Client: My target is a thioesterase domain-containing protein from Actinomycetaceae, possibly just one domain of it: MHNFDKQTLMARTEMEVIELSADHCVMRMPVDGNRQTAGVLHGGASAALAETAGSLASREQARTFGKEFVAVGVELSIQHIRPAHDGYVTATATAMHLGSTRCVHRVDITDEDGRLVSTALISNQIIKK

My starting design is a 63-residue minibinder: DAREQSALALELSDAAHEIFDRLREIANARGFVLEEADPRIRVRPDGTVEVRVRAIIRRRPSS

Co-folded model of the target and the binder:
Amino acid sequence: MHNFDKQTLMARTEMEVIELSADHCVMRMPVDGNRQTAGVLHGGASAALAETAGSLASREQARTFGKEFVAVGVELSIQHIRPAHDGYVTATATAMHLGSTRCVHRVDITDEDGRLVSTALISNQIIKK
Amino acid sequence: DAREQSALALELSDAAHEIFDRLREIANARGFVLEEADPRIRVRPDGTVEVRVRAIIRRRPSS
Repeated sequence: MHNFDKQTLMARTEMEVIELSADHCVMRMPVDGNRQTAGVLHGGASAALAETAGSLASREQARTFGKEFVAVGVELSIQHIRPAHDGYVTATATAMHLGSTRCVHRVDITDEDGRLVSTALISNQIIKK
Repeated sequence: DAREQSALALELSDAAHEIFDRLREIANARGFVLEEADPRIRVRPDGTVEVRVRAIIRRRPSS
């Protein structure tokens, strides 16, 4: 069992789980260690954070149908609004739809002052593994 | 540290769902259904990990 193995993107980007449920998942991630060459938070790291927050929330929904059900990411649309310079960013995934076959979450990423860094819409498909 | 609390949170979520699997099995065998099984995990600033679980078990409607 290697959920938080050093090989995972969560471990390499130092993502932290703050709250976990199907309808609400909060995560944070440091800017340091995830910077693009210009020195601010890499937009791709923000996308990975949004993907992970939505996927963990969708996994919670999938698990309510039984351990044979998993969530699979289908689509991520993200808009990068403001650079993040230091500290942590916080991703808040909120369910727009929690179905038996599909989940849709909005993920807003904010800096430590509460300013919007990125906003995303993510969909996950629930499938039997 | 924060990595350890995050790993624990995900493990506790898995454990909560295993409990719900067992409850669902028992309920189904007796003609009931598990309608609600929503775990909520929260990592507090002091590193405490809170687990909230709620299960609603109701008699299956005739049909």

Where does it sit?

Consultant: Its first helix lies across target Val17 and a helical face bearing Leu56, Arg59, Glu60, Arg63 and Thr64. Its second strand pairs with the target strand at Ile18 and Leu20. All structures and binding outcomes here are computed, not measured. Each variant is compared with the baseline, the best design so far.

Client: Binder Asp21 grazes target Gly66 and Lys67, Arg24 hydrogen-bonds to the backbone of target Thr64, and Arg40 bonds to target Ser21 and pairs with Asp23. How would affinity compare with Asp21Gly/Arg24Tyr/Arg40Gln?

Consultant: Predicted affinity is lower, so the baseline stays. Gly21 and Tyr24 make no lasting contact, and Gln40 only rests against target Ser21. Lost polar bonds or a helix loosened by glycine could be responsible, but the three mutations cannot be separated.

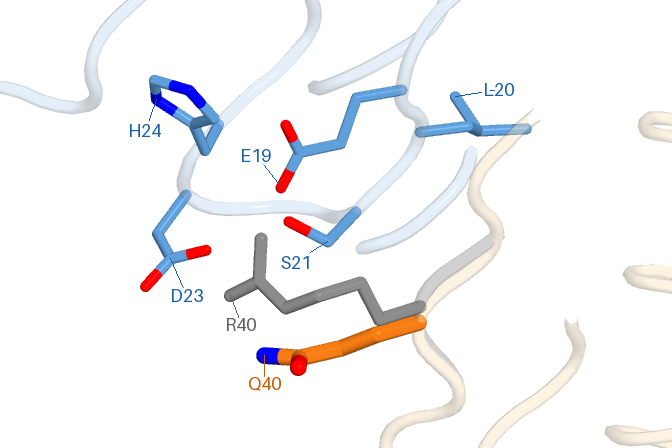
Arg40Gln near target Glu19, Ser21 and Asp23, with the old side chain gray, the new one orange and target residues blue. The close-ups each come from a single predicted structure, whose polar contacts are dashed; the text follows the consensus of the predictions, so the two can differ.

Client: Is the interaction likely to be reinforced by Asp21Asn alone, at that helix position skimming target Gly66 and Lys67?

Consultant: No, it is predicted to be undermined. Asn21 brushes target Arg63 and Thr64. Its shape resembles aspartate's, so the negative charge probably matters near target Arg63 and Lys67.

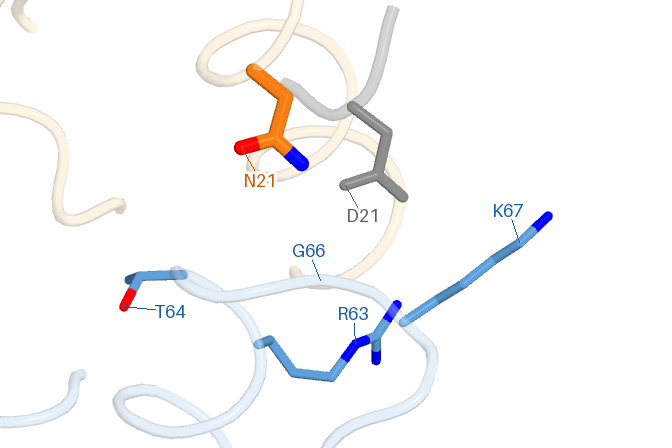
Asp21Asn with target Arg63, Thr64, Gly66 and Lys67.

Client: Binder Ser6 bonds to the backbone of target Val17, His17 bonds to target Glu60 and leans on Arg63, and Val43 pairs with target Ile18. How does binding shift with Ser6Arg/His17Ala/Val43Phe?

Consultant: It shifts downward in the prediction. Arg6 reaches target Asp5, Met10, Ala11 and the Met15 backbone, and Phe43 keeps the strand pairing. However, the hydrogen bonds from positions 6 and 17 to target Val17 and Glu60 disappear, and binder Leu10 leaves target Leu56. Those losses may outweigh the gains.

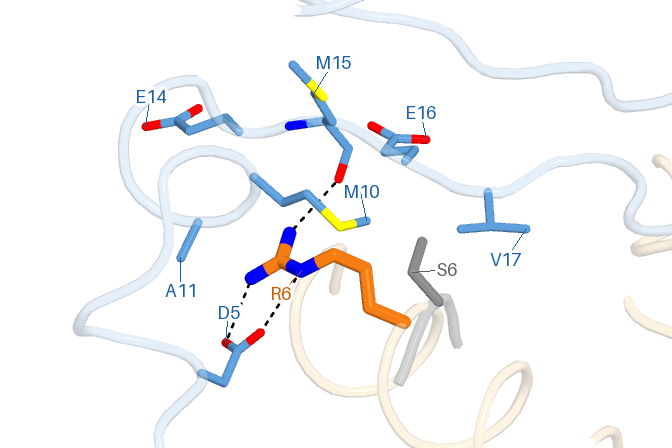
Ser6Arg with target Asp5, Met10, Ala11, Met15 and Val17.

Client: Glu36, in the binder's first strand, has no stable target contact. Is Glu36Arg an improvement or a regression?

Consultant: Neither; it is modelled as on par and is not kept. Arg36 finds no partner either, which may explain why reversing the charge matters little. Binder Arg40 loses its hydrogen bond to target Ser21 at no evident cost.

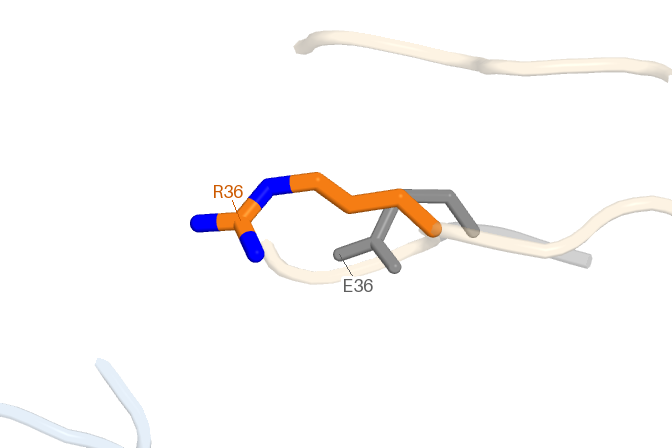
Glu36Arg, with no target residue close enough to draw.

Client: Binder Ser6 touches target Val17 and bonds to its backbone, while Phe32 and Glu36 make no lasting contact. Does Ser6Asn/Phe32Asp/Glu36Arg improve binding, or is it a liability?

Consultant: It improves predicted binding, and all three mutations enter the baseline. Asn6 bonds to the backbones of both target Met15 and Val17 and sits against Met10 and Glu16. An amide can donate and accept hydrogen bonds, which suits exposed backbone. Asp32 and Arg36 stay clear of the target, so Asn6 is a plausible contributor, though its effect is not isolated.

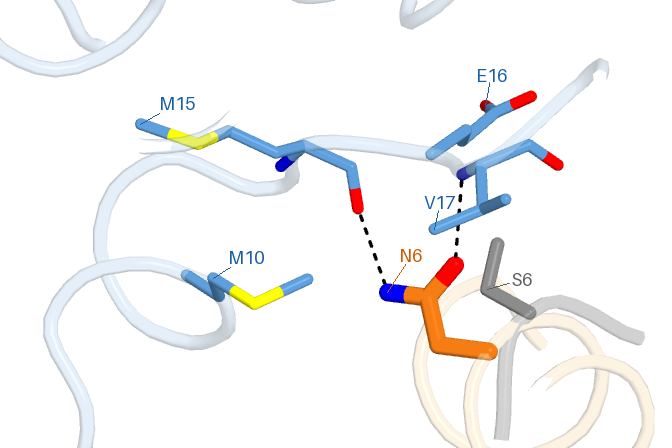
Ser6Asn with target Met10, Met15, Glu16 and Val17.

Client: Binder Ile41 makes a backbone hydrogen bond with target Leu20. Briefly, how does Ile41Leu change binding?

Consultant: It erodes predicted binding. The backbone bond survives and binder Arg42 touches target Glu19, but Arg40 loses its salt bridge to that glutamate. Isoleucine branches at its beta carbon, which favors strands, so leucine may hold this segment less well.

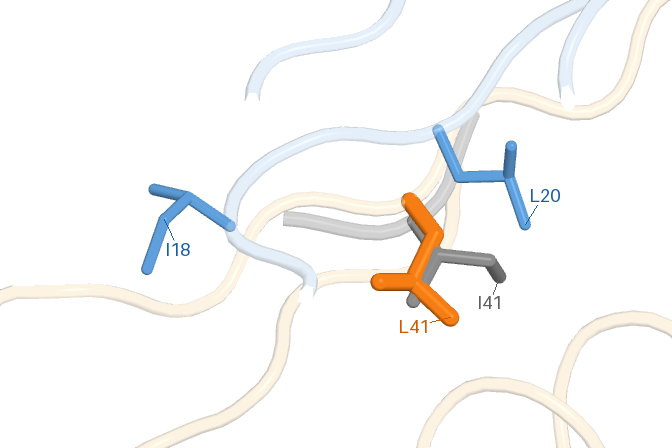
Ile41Leu with target Ile18 and Leu20.

Client: Binder Val43 rests on target Ile18 and pairs with its backbone. Imagine only Val43Phe differing from the baseline: how would affinity compare?

Consultant: Computed affinity is higher, and Phe43 is carried forward. It keeps both contacts, while binder Gln5 gains a hydrogen bond to target Glu16 and Leu10 meets target His2. The larger ring may cover Ile18 better and help seat the helix. Its earlier appearance in a weaker variant shows how combined mutations can hide a useful one.

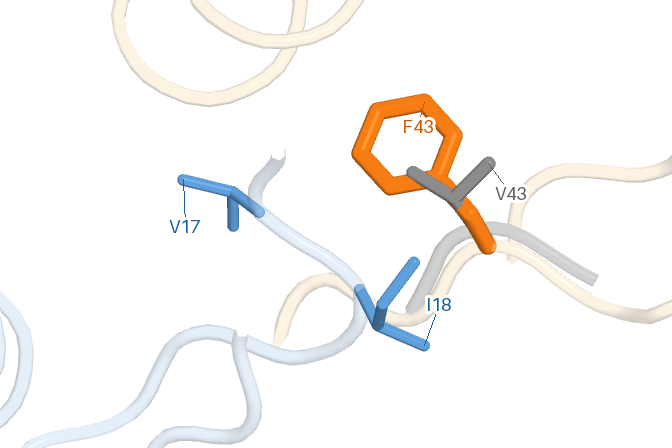
Val43Phe with target Val17 and Ile18.

Client: Binder Asp14 bonds to target His2 and pairs with Arg59, Ile41 bonds to the target's Leu20 backbone, and Arg42 lies against target Glu19. Is Asp14Gln/Ile41Arg/Arg42Tyr likely to reinforce the interaction?

Consultant: No, the prediction has it severely undermined. Gln14 merely grazes target Arg63, and Tyr42 stays against Glu19. Arg41 forms a salt bridge with target Glu60 and still bonds to Leu20, but the backbone-to-backbone pairing is gone. Disturbed strand pairing is a possible cause, though no single mutation can be blamed.

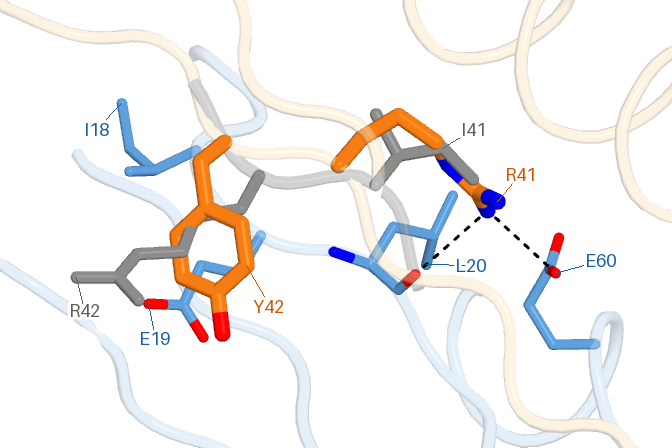
Ile41Arg and Arg42Tyr with target Ile18, Glu19, Leu20 and Glu60.

Client: Glu11, in the binder's first helix, has no persistent target contact. How does binding shift, if at all, with Glu11Gly?

Consultant: It doesn't shift appreciably in the model, and the baseline stands. Gly11 makes no contact either, so the side chain seems dispensable.

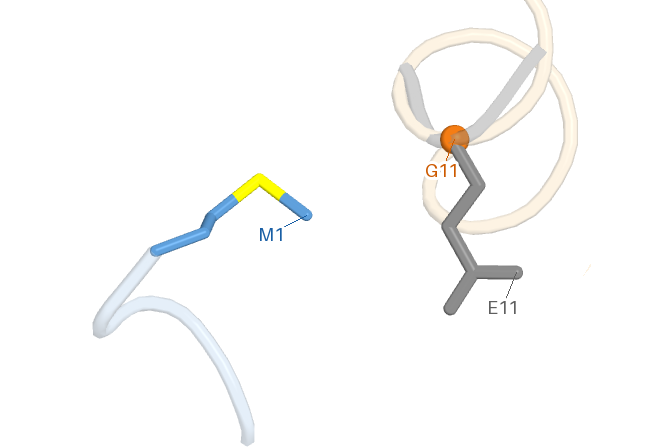
Glu11Gly near target Met1.

Client: Binder Gln5 hydrogen-bonds to target Glu16 and to the Val17 backbone. Is Gln5His an improvement or a regression?

Consultant: Neither; it is predicted to perform on par, so Gln5 stays. His5 loses the bond to target Glu16 but remains against it and keeps the bond to Val17, while binder Ala2 picks up target Glu14. The retained backbone bond may be the more useful one.

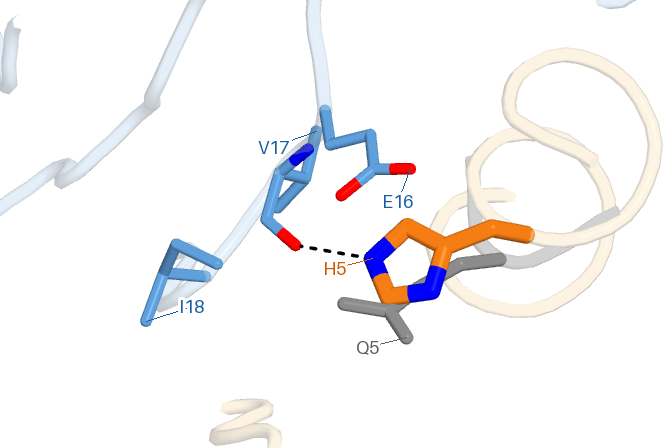
Gln5His with target Glu16, Val17 and Ile18.

Client: Binder Asn6 bonds to the backbones of target Met15 and Val17, Arg40 pairs with target Glu19 and touches Ser21, and Phe43 covers target Ile18. Does Asn6His/Arg40Tyr/Phe43Met help, or is it a liability?

Consultant: It's a major predicted liability. His6 nestles among target Phe4, Met10, Val17 and Leu56 but makes neither backbone bond. Tyr40 replaces the salt bridge with a hydrogen bond, and Met43 keeps the strand pairing without an aromatic ring. Added packing apparently fails to offset these combined losses.

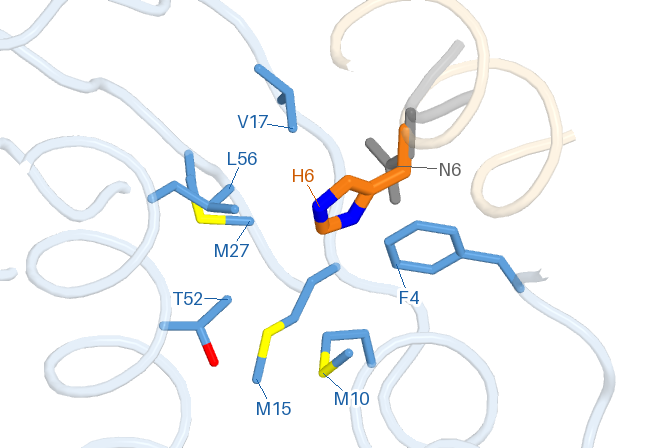
Asn6His with target Phe4, Met10, Met15, Val17 and Leu56.

Client: Back at binder Glu11, which has no regular partner on the target, how does Glu11Pro change binding?

Consultant: It sharply erodes modelled binding. Pro11 has no target contact, so contacts don't explain this. Proline lacks the backbone hydrogen a helix needs and probably distorts the binder's main contact helix, a harsher disruption than glycine's flexibility.

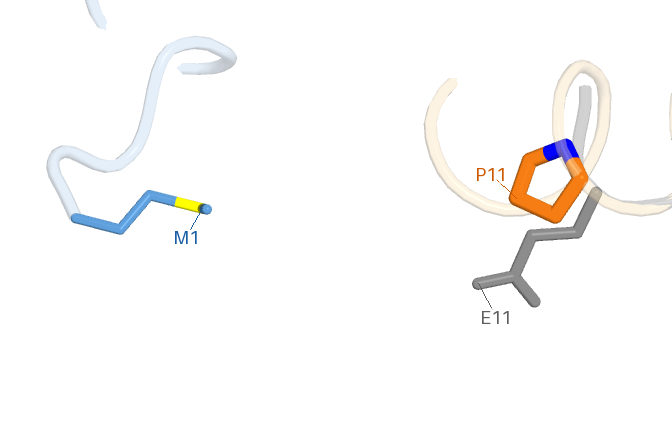
Glu11Pro near target Met1.

Client: Binder Ile41 pairs with the backbone of target Leu20. How would affinity compare with Ile41Val?

Consultant: Expected affinity is roughly unchanged, and Ile41 stays. Val41 keeps the pairing, although binder Asp14 loses its bond to target His2. Valine shares isoleucine's beta branching and leucine does not, supporting the idea that strand preference matters more than bulk here.

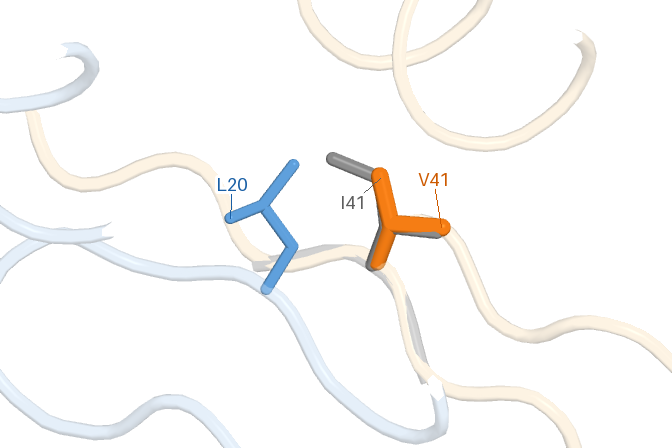
Ile41Val with target Leu20.

Client: Binder His17 hydrogen-bonds to target Glu60 and leans on Arg63. Is His17Tyr likely to reinforce the interaction?

Consultant: No, it is predicted to weaken it. Tyr17 lies against target Glu60, Arg63 and Thr64, but its hydrogen bond goes to the Glu60 backbone. The compact histidine is probably better placed to engage that acidic side chain.

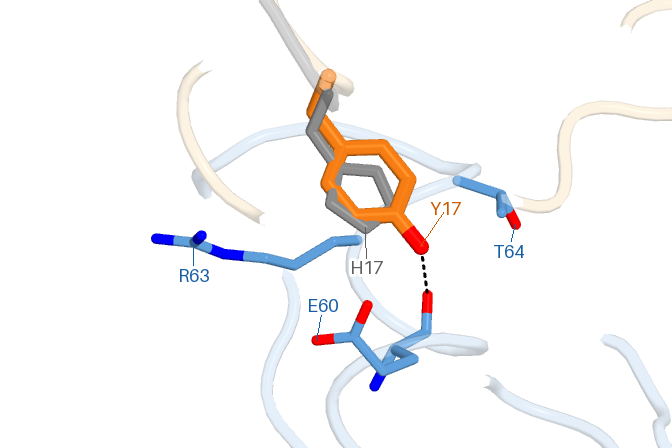
His17Tyr with target Glu60, Arg63 and Thr64.

Client: Binder Ala2 touches target Glu16, Asp14 engages target His2 and Arg59, and Pro39 skims target Leu20, Ser21 and Glu60. How does binding shift with Ala2His/Asp14Glu/Pro39Leu?

Consultant: The computed binding hardly shifts, so none is kept. The new histidine adds contact with target Glu14, the longer acid at position 14 pairs with target Arg63 instead, and Leu39 remains peripheral. Binder Gln5, Ala9 and Leu10 each lose a contact, so gains and losses may cancel.

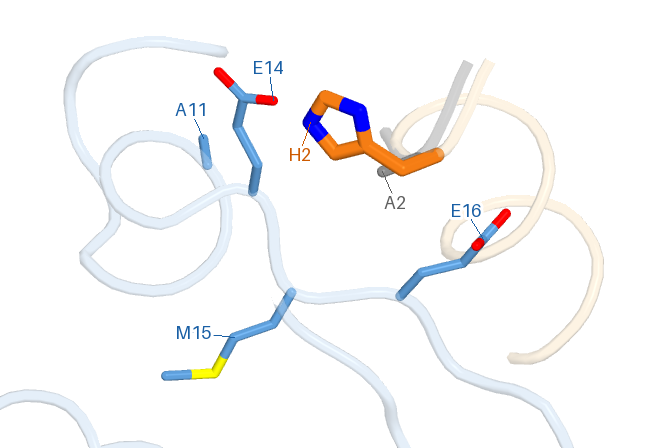
Ala2His with target Ala11, Glu14, Met15 and Glu16.

Client: Asp38, in a binder loop, has no sustained target contact. Is Asp38Gly an improvement or a regression?

Consultant: A predicted improvement, and it joins the baseline. Gly38 makes no contact itself, but binder Arg36 now rests on target Thr64. Glycine may let the loop settle more comfortably, or removing a negative charge may help beside a partly acidic surface. The contacts don't decide between these.

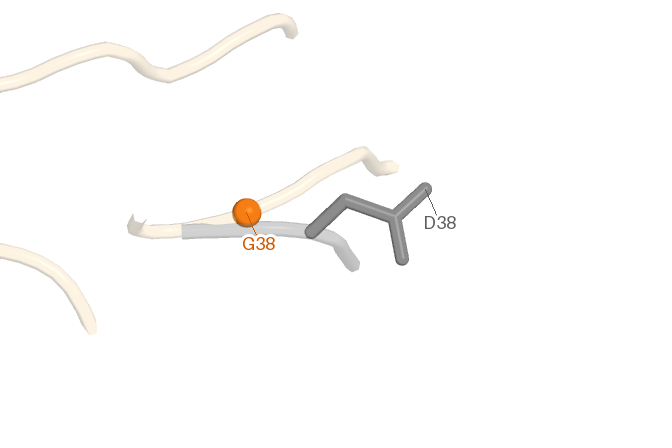
Asp38Gly, with no target residue near enough to show.

Client: Binder Asp14 forms a salt bridge with target Arg59. Does Asp14Ser improve binding, or is it a liability?

Consultant: Neither; it's neutral in the prediction, and Asp14 stays. Ser14 has no lasting contact, suggesting the bridge adds little, perhaps because water competes for both charges.

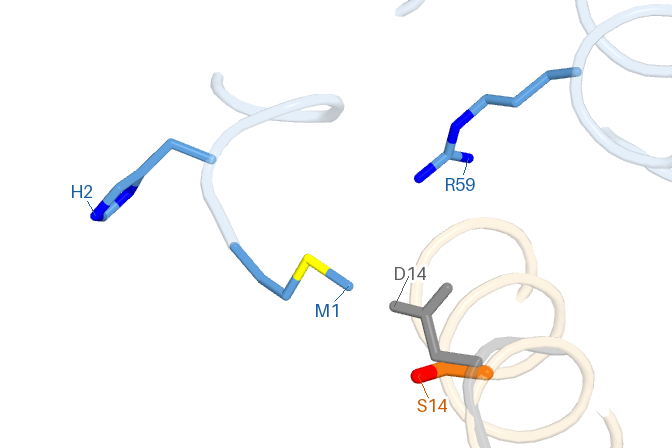
Asp14Ser with target Met1, His2 and Arg59.

Client: Binder Arg3 touches target Ala11 and Lys6, despite sharing the lysine's charge. How does Arg3Lys change binding?

Consultant: It leaves predicted binding about as is and is not adopted. Lys3 only brushes target Asp5. Lost packing may be balanced by relief from repulsion, or neither may matter much.

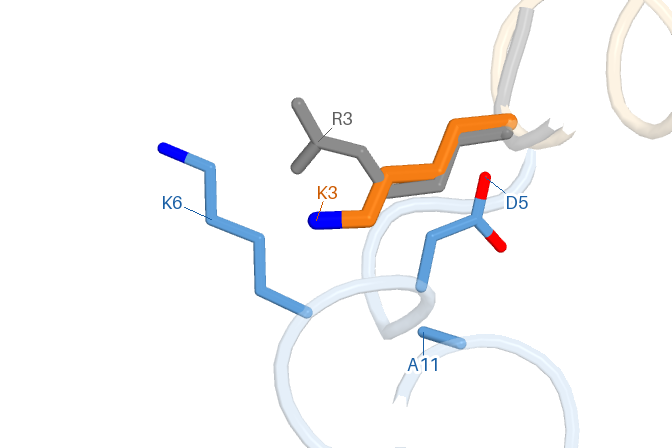
Arg3Lys with target Asp5, Lys6 and Ala11.

Client: With binder Asp14 still paired to target Arg59, how would affinity compare for Asp14Ile?

Consultant: Modelled affinity is comparable, so the baseline holds. Ile14 makes no stable contact. With both a small polar residue and a hydrophobic one tolerated, this salt bridge looks optional.

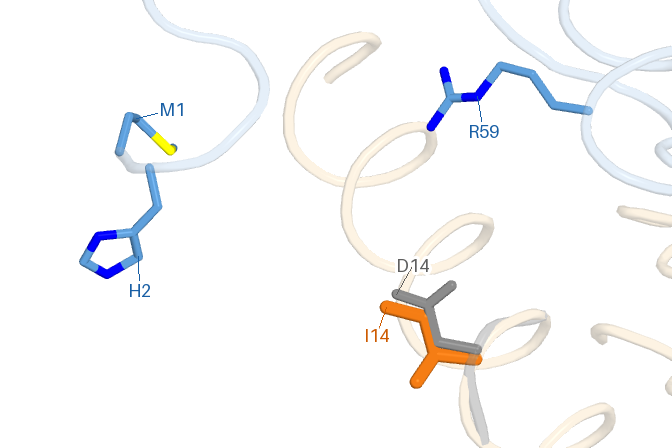
Asp14Ile with target Met1, His2 and Arg59.

Client: Which design comes out best overall?

Consultant: The one carrying Ser6Asn/Phe32Asp/Glu36Arg/Asp38Gly/Val43Phe. Its interface is confidently modelled, and its predicted binding is far better than the starting design's. Its sequence is: DAREQNALALELSDAAHEIFDRLREIANARGDVLERAGPRIRFRPDGTVEVRVRAIIRRRPSS

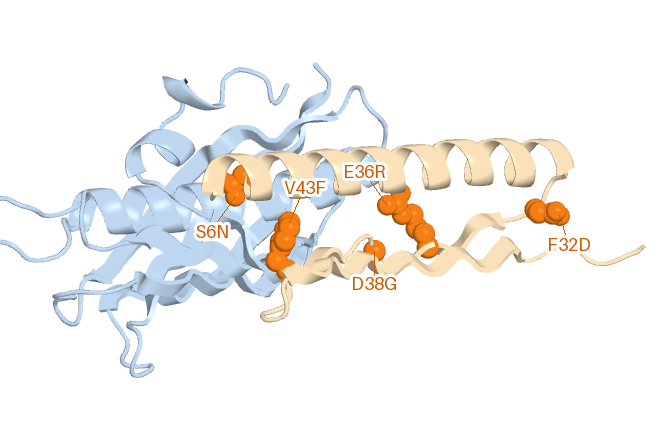
The final complex, with the target pale blue, the binder pale orange and side chains that differ from the start as orange spheres.

Client: What does this target want from a binder?

Consultant: The predictions favor satisfying its exposed backbone. On the binder's helix, that means a compact amide at position 6 for target Met15 and Val17, with glutamine or histidine at 5. On the binder's strand, it means beta-branched isoleucine or valine at 41 opposite target Leu20, and phenylalanine at 43 against Ile18. Binder Arg40 adds a salt bridge to target Glu19, though its value is never isolated.

Along the target's helical face, they favor binder His17 bonding to Glu60, as Ser13 also does, and Asp21, which pairs with Arg63 in the final model. Glycine is preferred to aspartate at loop position 38, while positions 3 and 14 tolerate some change. They disfavor proline within the contact helix, leucine at 41, neutralizing Asp21, and larger side chains that gain packing at the expense of well-placed hydrogen bonds.